Mutating a nanobody against a GGDEF domain-containing protein

The target is a GGDEF domain-containing protein from Candidatus Hydrogenedentes, possibly just one domain of it: MDNAPVPAESDPAHLAETQQALVEHWRVRGTESETLNWELLLETLEERILDLLKNNPNKLLGTLYVLDISERTYNEAMRRDGMEARAHALAEAILRRESQKIETRRRYTPRPPEIEDWIR

The starting nanobody, numbered sequentially along the chain: QVQLVESGGGSVQAGGSLRLSCAASGSIFSLGHTGWYRQAPGKQRELVAAIRRYGSTNYADFVKGRFTISRDNAKNTVYLQMNSLKPEDTAVYYCKALVRLNPRLFVLSEYWGQGTQVTVSS

All structures and binding outcomes here are computed predictions, not measurements.

1. The first mutation is F to Y at position 106, in CDR3, where the phenylalanine lies against target V28, E47, R48 and D51 and pairs its backbone with R29. When it is introduced, the predicted complex is weaker. The tyrosine keeps those contacts and adds hydrogen bonds to target R48 and D51, so the contacts do not explain the loss. The starting design remains the incumbent.

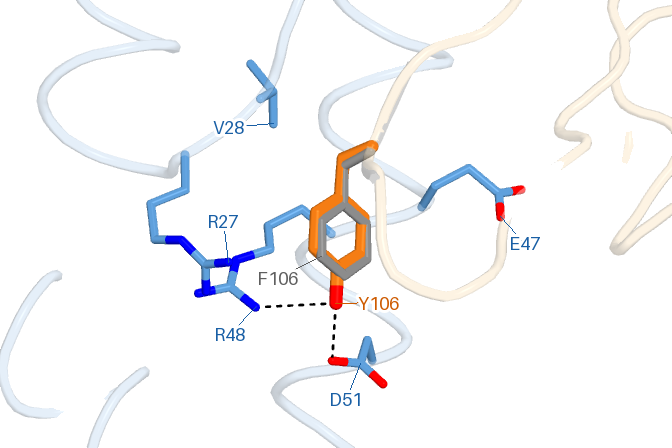
F to Y at position 106, old side chain gray and new orange, with target V28, E47, R48 and D51 in blue. The close-ups each come from a single predicted structure, whose polar contacts are dashed; the description keeps to bonds found in a majority of the models.

2. This trial combines L to I at position 98, R to G at 100 and F to W at 106. Alongside the F106 patch, L98 touches target L40 and E43, and R100 forms a salt bridge with target E47. The mutations make predicted binding far weaker. No reliable pose emerges; the missing charge may contribute, but any of the three could be responsible.

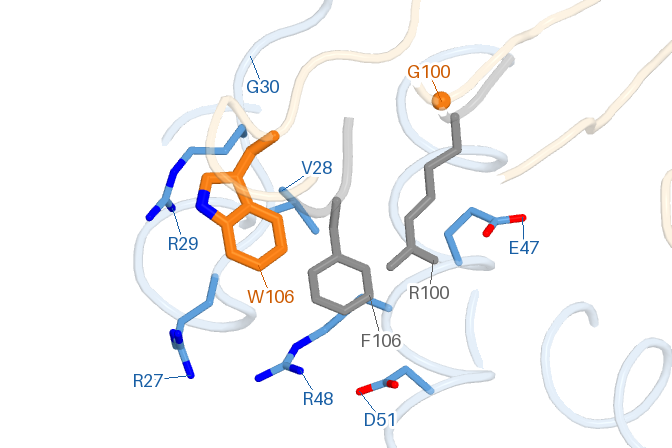
F to W at position 106 and R to G at 100, overlaid on the earlier pose near target V28, E47 and D51.

3. Next come L to F at position 98, which faces target L40 and E43, and V to L at 107, which rests on target R29 and T31. According to the prediction, the pair makes the binder better at holding the target, and it becomes the incumbent. F98 now also reaches target E39, while L107 keeps the valine's partners. In CDR2, R52 meets target H88, R53 bridges to target E84, and Y54 loses its hydrogen bond to H88. Fuller packing may help, though neither mutation is isolated.

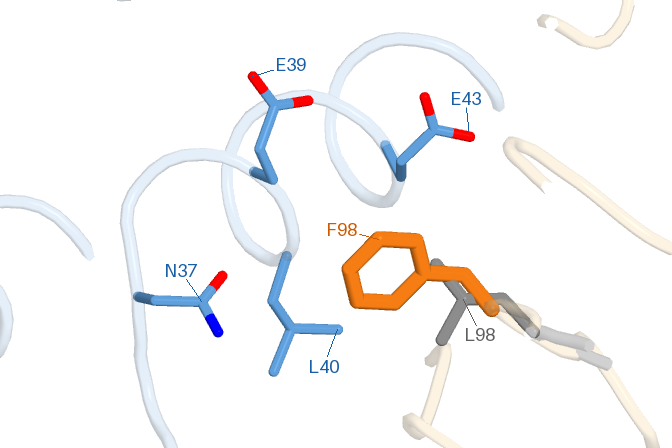
L to F at position 98, with target E39, L40 and E43.

4. In CDR1 we have G to Y at position 32 and H to N at 33. The glycine grazes target E43, which the histidine holds through packing and a backbone hydrogen bond. This variant shows a large loss of predicted affinity. It cannot be placed with confidence, perhaps because the tyrosine crowds the loop or the histidine is missed.

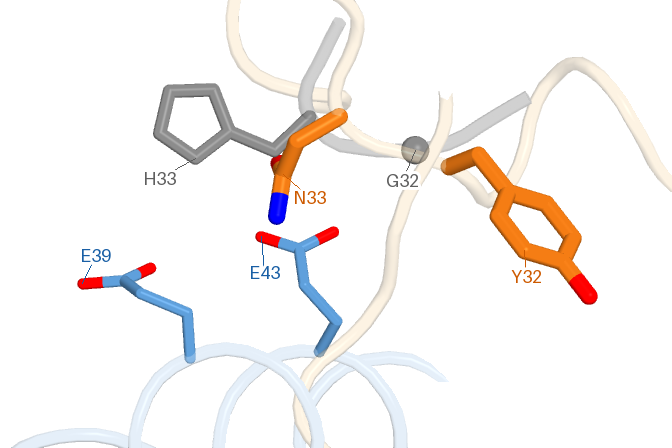
G to Y at position 32 and H to N at 33, overlaid on the earlier pose beside target E39 and E43.

5. F to N at position 98 replaces the ring lying against target E39, L40 and E43. The binder carrying it outperforms the incumbent in predicted binding and takes its place. N98 still touches L40 and now hydrogen-bonds to E43, suggesting that an amide suits this acidic spot better than a nonpolar ring. Binder Y54 gains target L50 and a hydrogen bond to E47, and binder S109 bonds to target T31. In exchange, the binder gives up H33's packing on E43 and the salt bridges from R52 to E43 and R53 to E84.

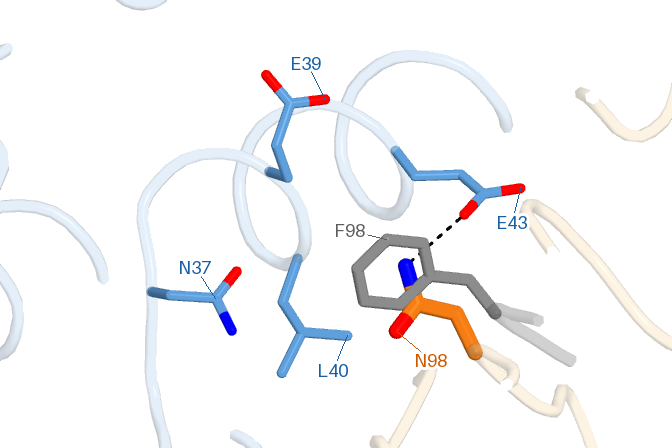
F to N at position 98, with target E39, L40 and E43.

6. Here the mutations are F to Y at position 29, S to D at 109 and E to I at 110. Binder F29 has no steady contact, S109 hydrogen-bonds to target T31, and E110 to target T35 and N37. When they are introduced, the modelled complex is tighter, and all three are carried forward. I110 settles against target T35 and L40, D109 keeps the T31 bond, and Y29 stays unengaged; binder Y54 loses its bond to E47. Nonpolar packing at 110 is a plausible cause, but the trial cannot apportion credit.

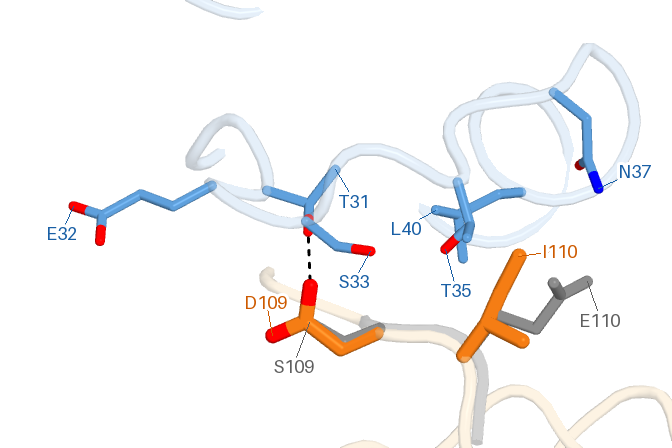
E to I at position 110 and S to D at 109, with target T31, T35, N37 and L40.

7. H to Y at position 33 comes with R to T at 52. In the incumbent, H33 packs against and hydrogen-bonds to target E39 and has a backbone bond to E43, while R52 leans on target H88. The pair makes computed binding much weaker. Of those contacts only the backbone bond survives, so the lost side-chain interactions probably account for it.

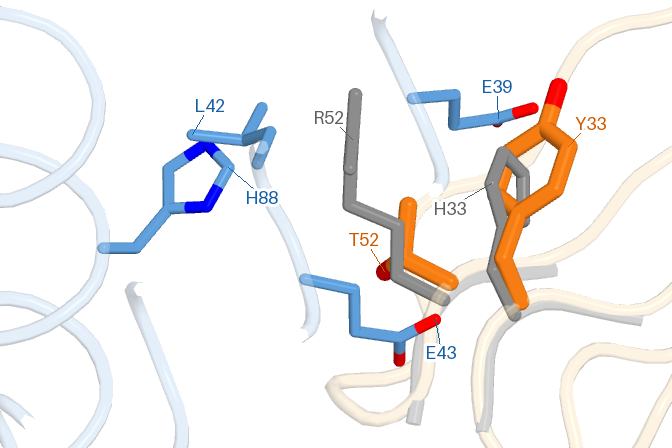
H to Y at position 33 and R to T at 52, with target E39, E43 and H88.

8. This trial makes H to K at position 33, R to Y at 53 and L to G at 105. H33 engages target E39 and E43, R53 pairs with target E47, and L105 covers target R29. According to the prediction, the binder becomes far worse at holding the target. Its pose is uncertain, though removing a salt bridge and a packing side chain could both hurt.

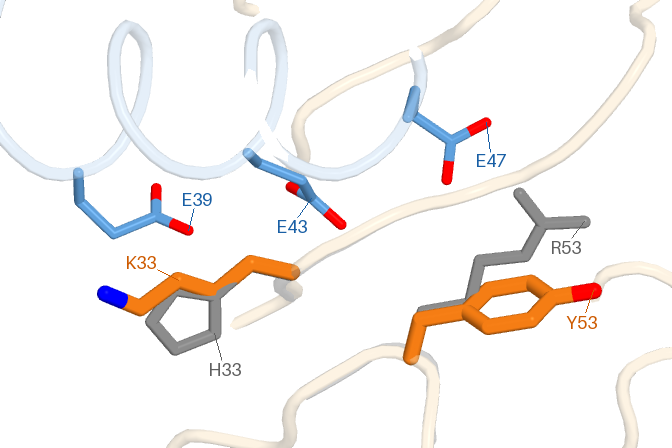
H to K at position 33 and R to Y at 53, overlaid on the earlier pose near target E39, E43 and E47.

9. Now we have Y to W at position 54, N to A at 98 and L to E at 107. Y54 rests on target L50 and E84; N98 touches target L40 and by now hydrogen-bonds to both E39 and E43; L107 lies over target R29 and T31. The variant loses predicted affinity. W54 keeps the same partners, but A98 only brushes the surface, and E107 leaves T31 and sits near target E32. Binder I110 also slips off T35. Lost hydrogen bonds and charge repulsion probably outweigh new bonds from binder L108 and D109 to target T31 and E32.

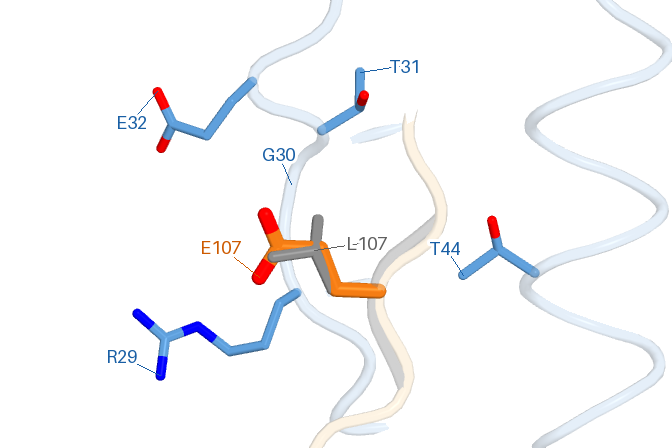
L to E at position 107, with target R29, T31 and E32.

10. G to R at position 32 joins Y to T at 54 and D to L at 109. G32 skims target E43, Y54 contacts target L50 and E84, and D109 bonds to target T31. This binder falls far below the incumbent in predicted binding. R32 packs on E43 and forms a salt bridge with target E47, while binder R53 switches from E47 to E84. T54 loses L50, and L109 loses the hydrogen bond. The new arginine seems merely to displace an existing bridge while other contacts erode.

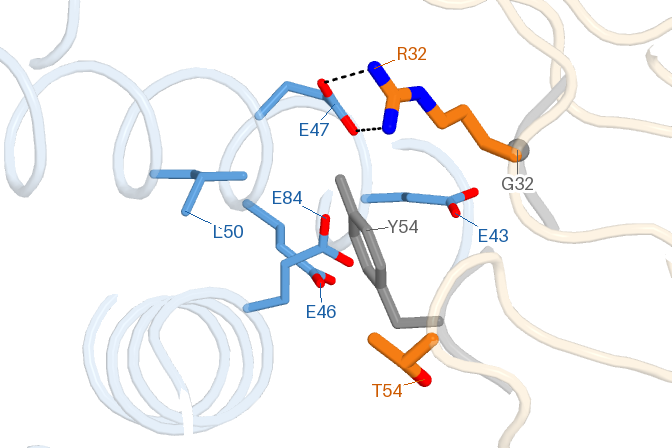
Y to T at position 54 and G to R at 32, with target E43, E47, L50 and E84.

11. Two CDR3 leucines change: L to S at position 105, which contacts target R29, and L to P at 108, which sits against target E43 and T44. When both are introduced, the predicted complex is far weaker. There is no dependable pose to inspect, but lost packing or a backbone distorted by proline could explain it.

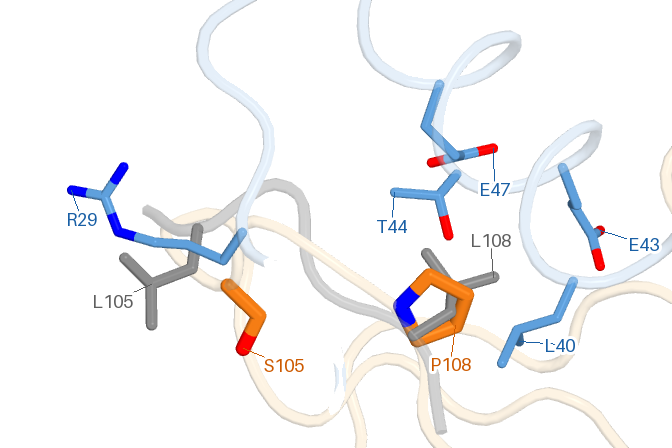
L to P at position 108 and L to S at 105, overlaid on the earlier pose near target R29, E43 and T44.

12. Next are H to P at position 33, N to L at 98 and D to S at 109. H33 and N98 both hydrogen-bond to target E39 and E43, and D109 to target T31. The mutations make modelled binding much weaker. The binder has no convincing placement; I suspect the loss of hydrogen-bond donors facing the two glutamates.

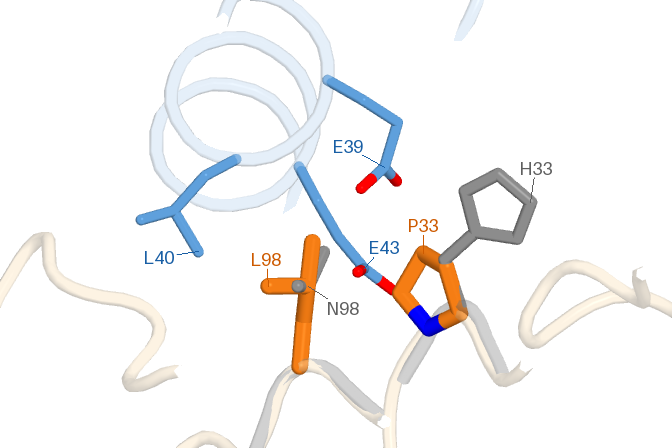
H to P at position 33 and N to L at 98, overlaid on the earlier pose beside target E39, L40 and E43.

13. This trial restores three starting residues: N to L at position 98, L to V at 107 and D to S at 109. N98 contacts target E39, L40 and E43, L107 target R29 and T31, and D109 also T31. According to the prediction, the binder holds the target far less well. The pose shifts: L98 touches target L40, E43 and W118 without hydrogen bonds, V107 and S109 lose T31, and I110 leaves L40. Binder R52 gains a bridge to E43 and Y54 reaches target A85 and H88, apparently too little to offset the loosened CDR3.

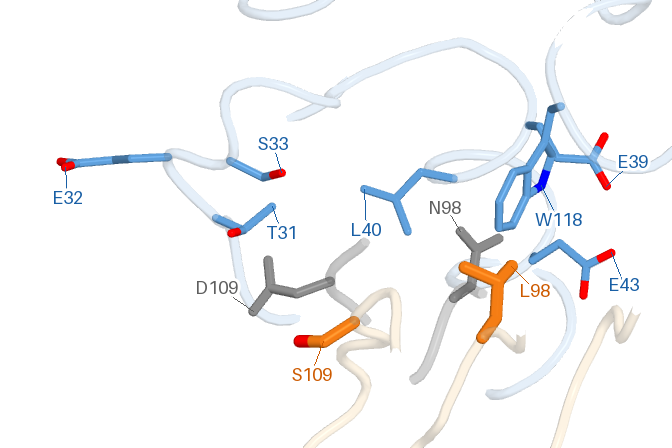
N to L at position 98 and D to S at 109, with target T31, E39, L40, E43 and W118.

14. L to G at position 108 changes only the residue lying against target E43 and T44. The variant shows a large loss of predicted affinity. No trustworthy pose results, but the effect belongs to this position: the leucine likely anchors CDR3 on the target helix, and glycine may also loosen the loop.

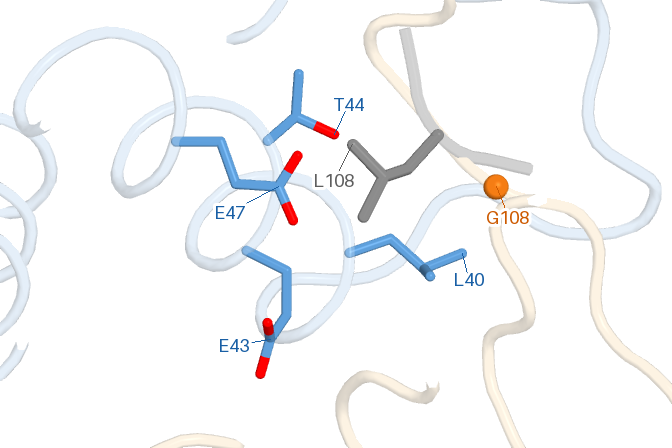
L to G at position 108, with target L40, E43, T44 and E47.

15. G to K at position 32 comes with Y to K at 54 and L to E at 107. G32 lies at the edge of target E43, Y54 on target L50 and E84, and L107 on target R29 and T31. The binder carrying them greatly underperforms the incumbent in predicted binding. With the pose unresolved, the cause is unclear, although E107 also appeared in trial 9, close to a like charge.

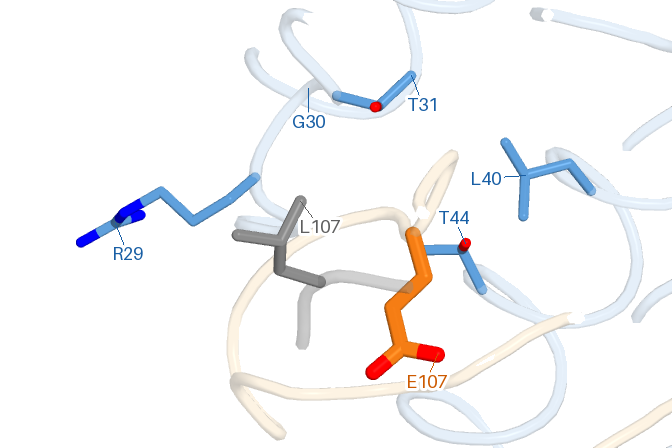
L to E at position 107, overlaid on the earlier pose near target R29, G30 and T31.

The best design is the incumbent from trial 6, predicted to bind far better than the start, with a confidently modelled interface. It carries F to Y at position 29, L to N at 98, V to L at 107, S to D at 109 and E to I at 110: QVQLVESGGGSVQAGGSLRLSCAASGSIYSLGHTGWYRQAPGKQRELVAAIRRYGSTNYADFVKGRFTISRDNAKNTVYLQMNSLKPEDTAVYYCKANVRLNPRLFLLDIYWGQGTQVTVSS

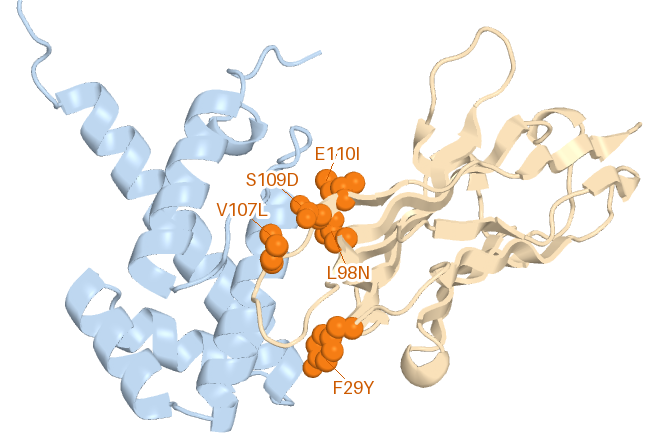
The final complex, target pale blue and binder pale orange, with side chains that differ from the start as orange spheres.

The predictions favor a binder that meets the target's acidic helix with well-placed polar groups: H33 and N98 hydrogen-bonding to target E39 and E43, and R53 and R100 pairing with target E47. Around these they favor nonpolar CDR3 side chains: L105, F106 and L107 along the target loop from V28 to T31, L108 against target E43 and T44, and I110 on target T35 and L40. A hydrogen-bonding residue at binder 109 for target T31 and an aromatic at 54 over target L50 and E84 complete the interface.

Single mutations support asparagine over phenylalanine at 98, phenylalanine over tyrosine at 106 and leucine over glycine at 108; the rest is inferred from combinations. With that caution, the predictions argue against enlarging binder G32, replacing H33, shrinking the CDR3 leucines or putting glutamate at 107. Acidic as this surface is, no variant introducing a lysine or arginine improves predicted binding.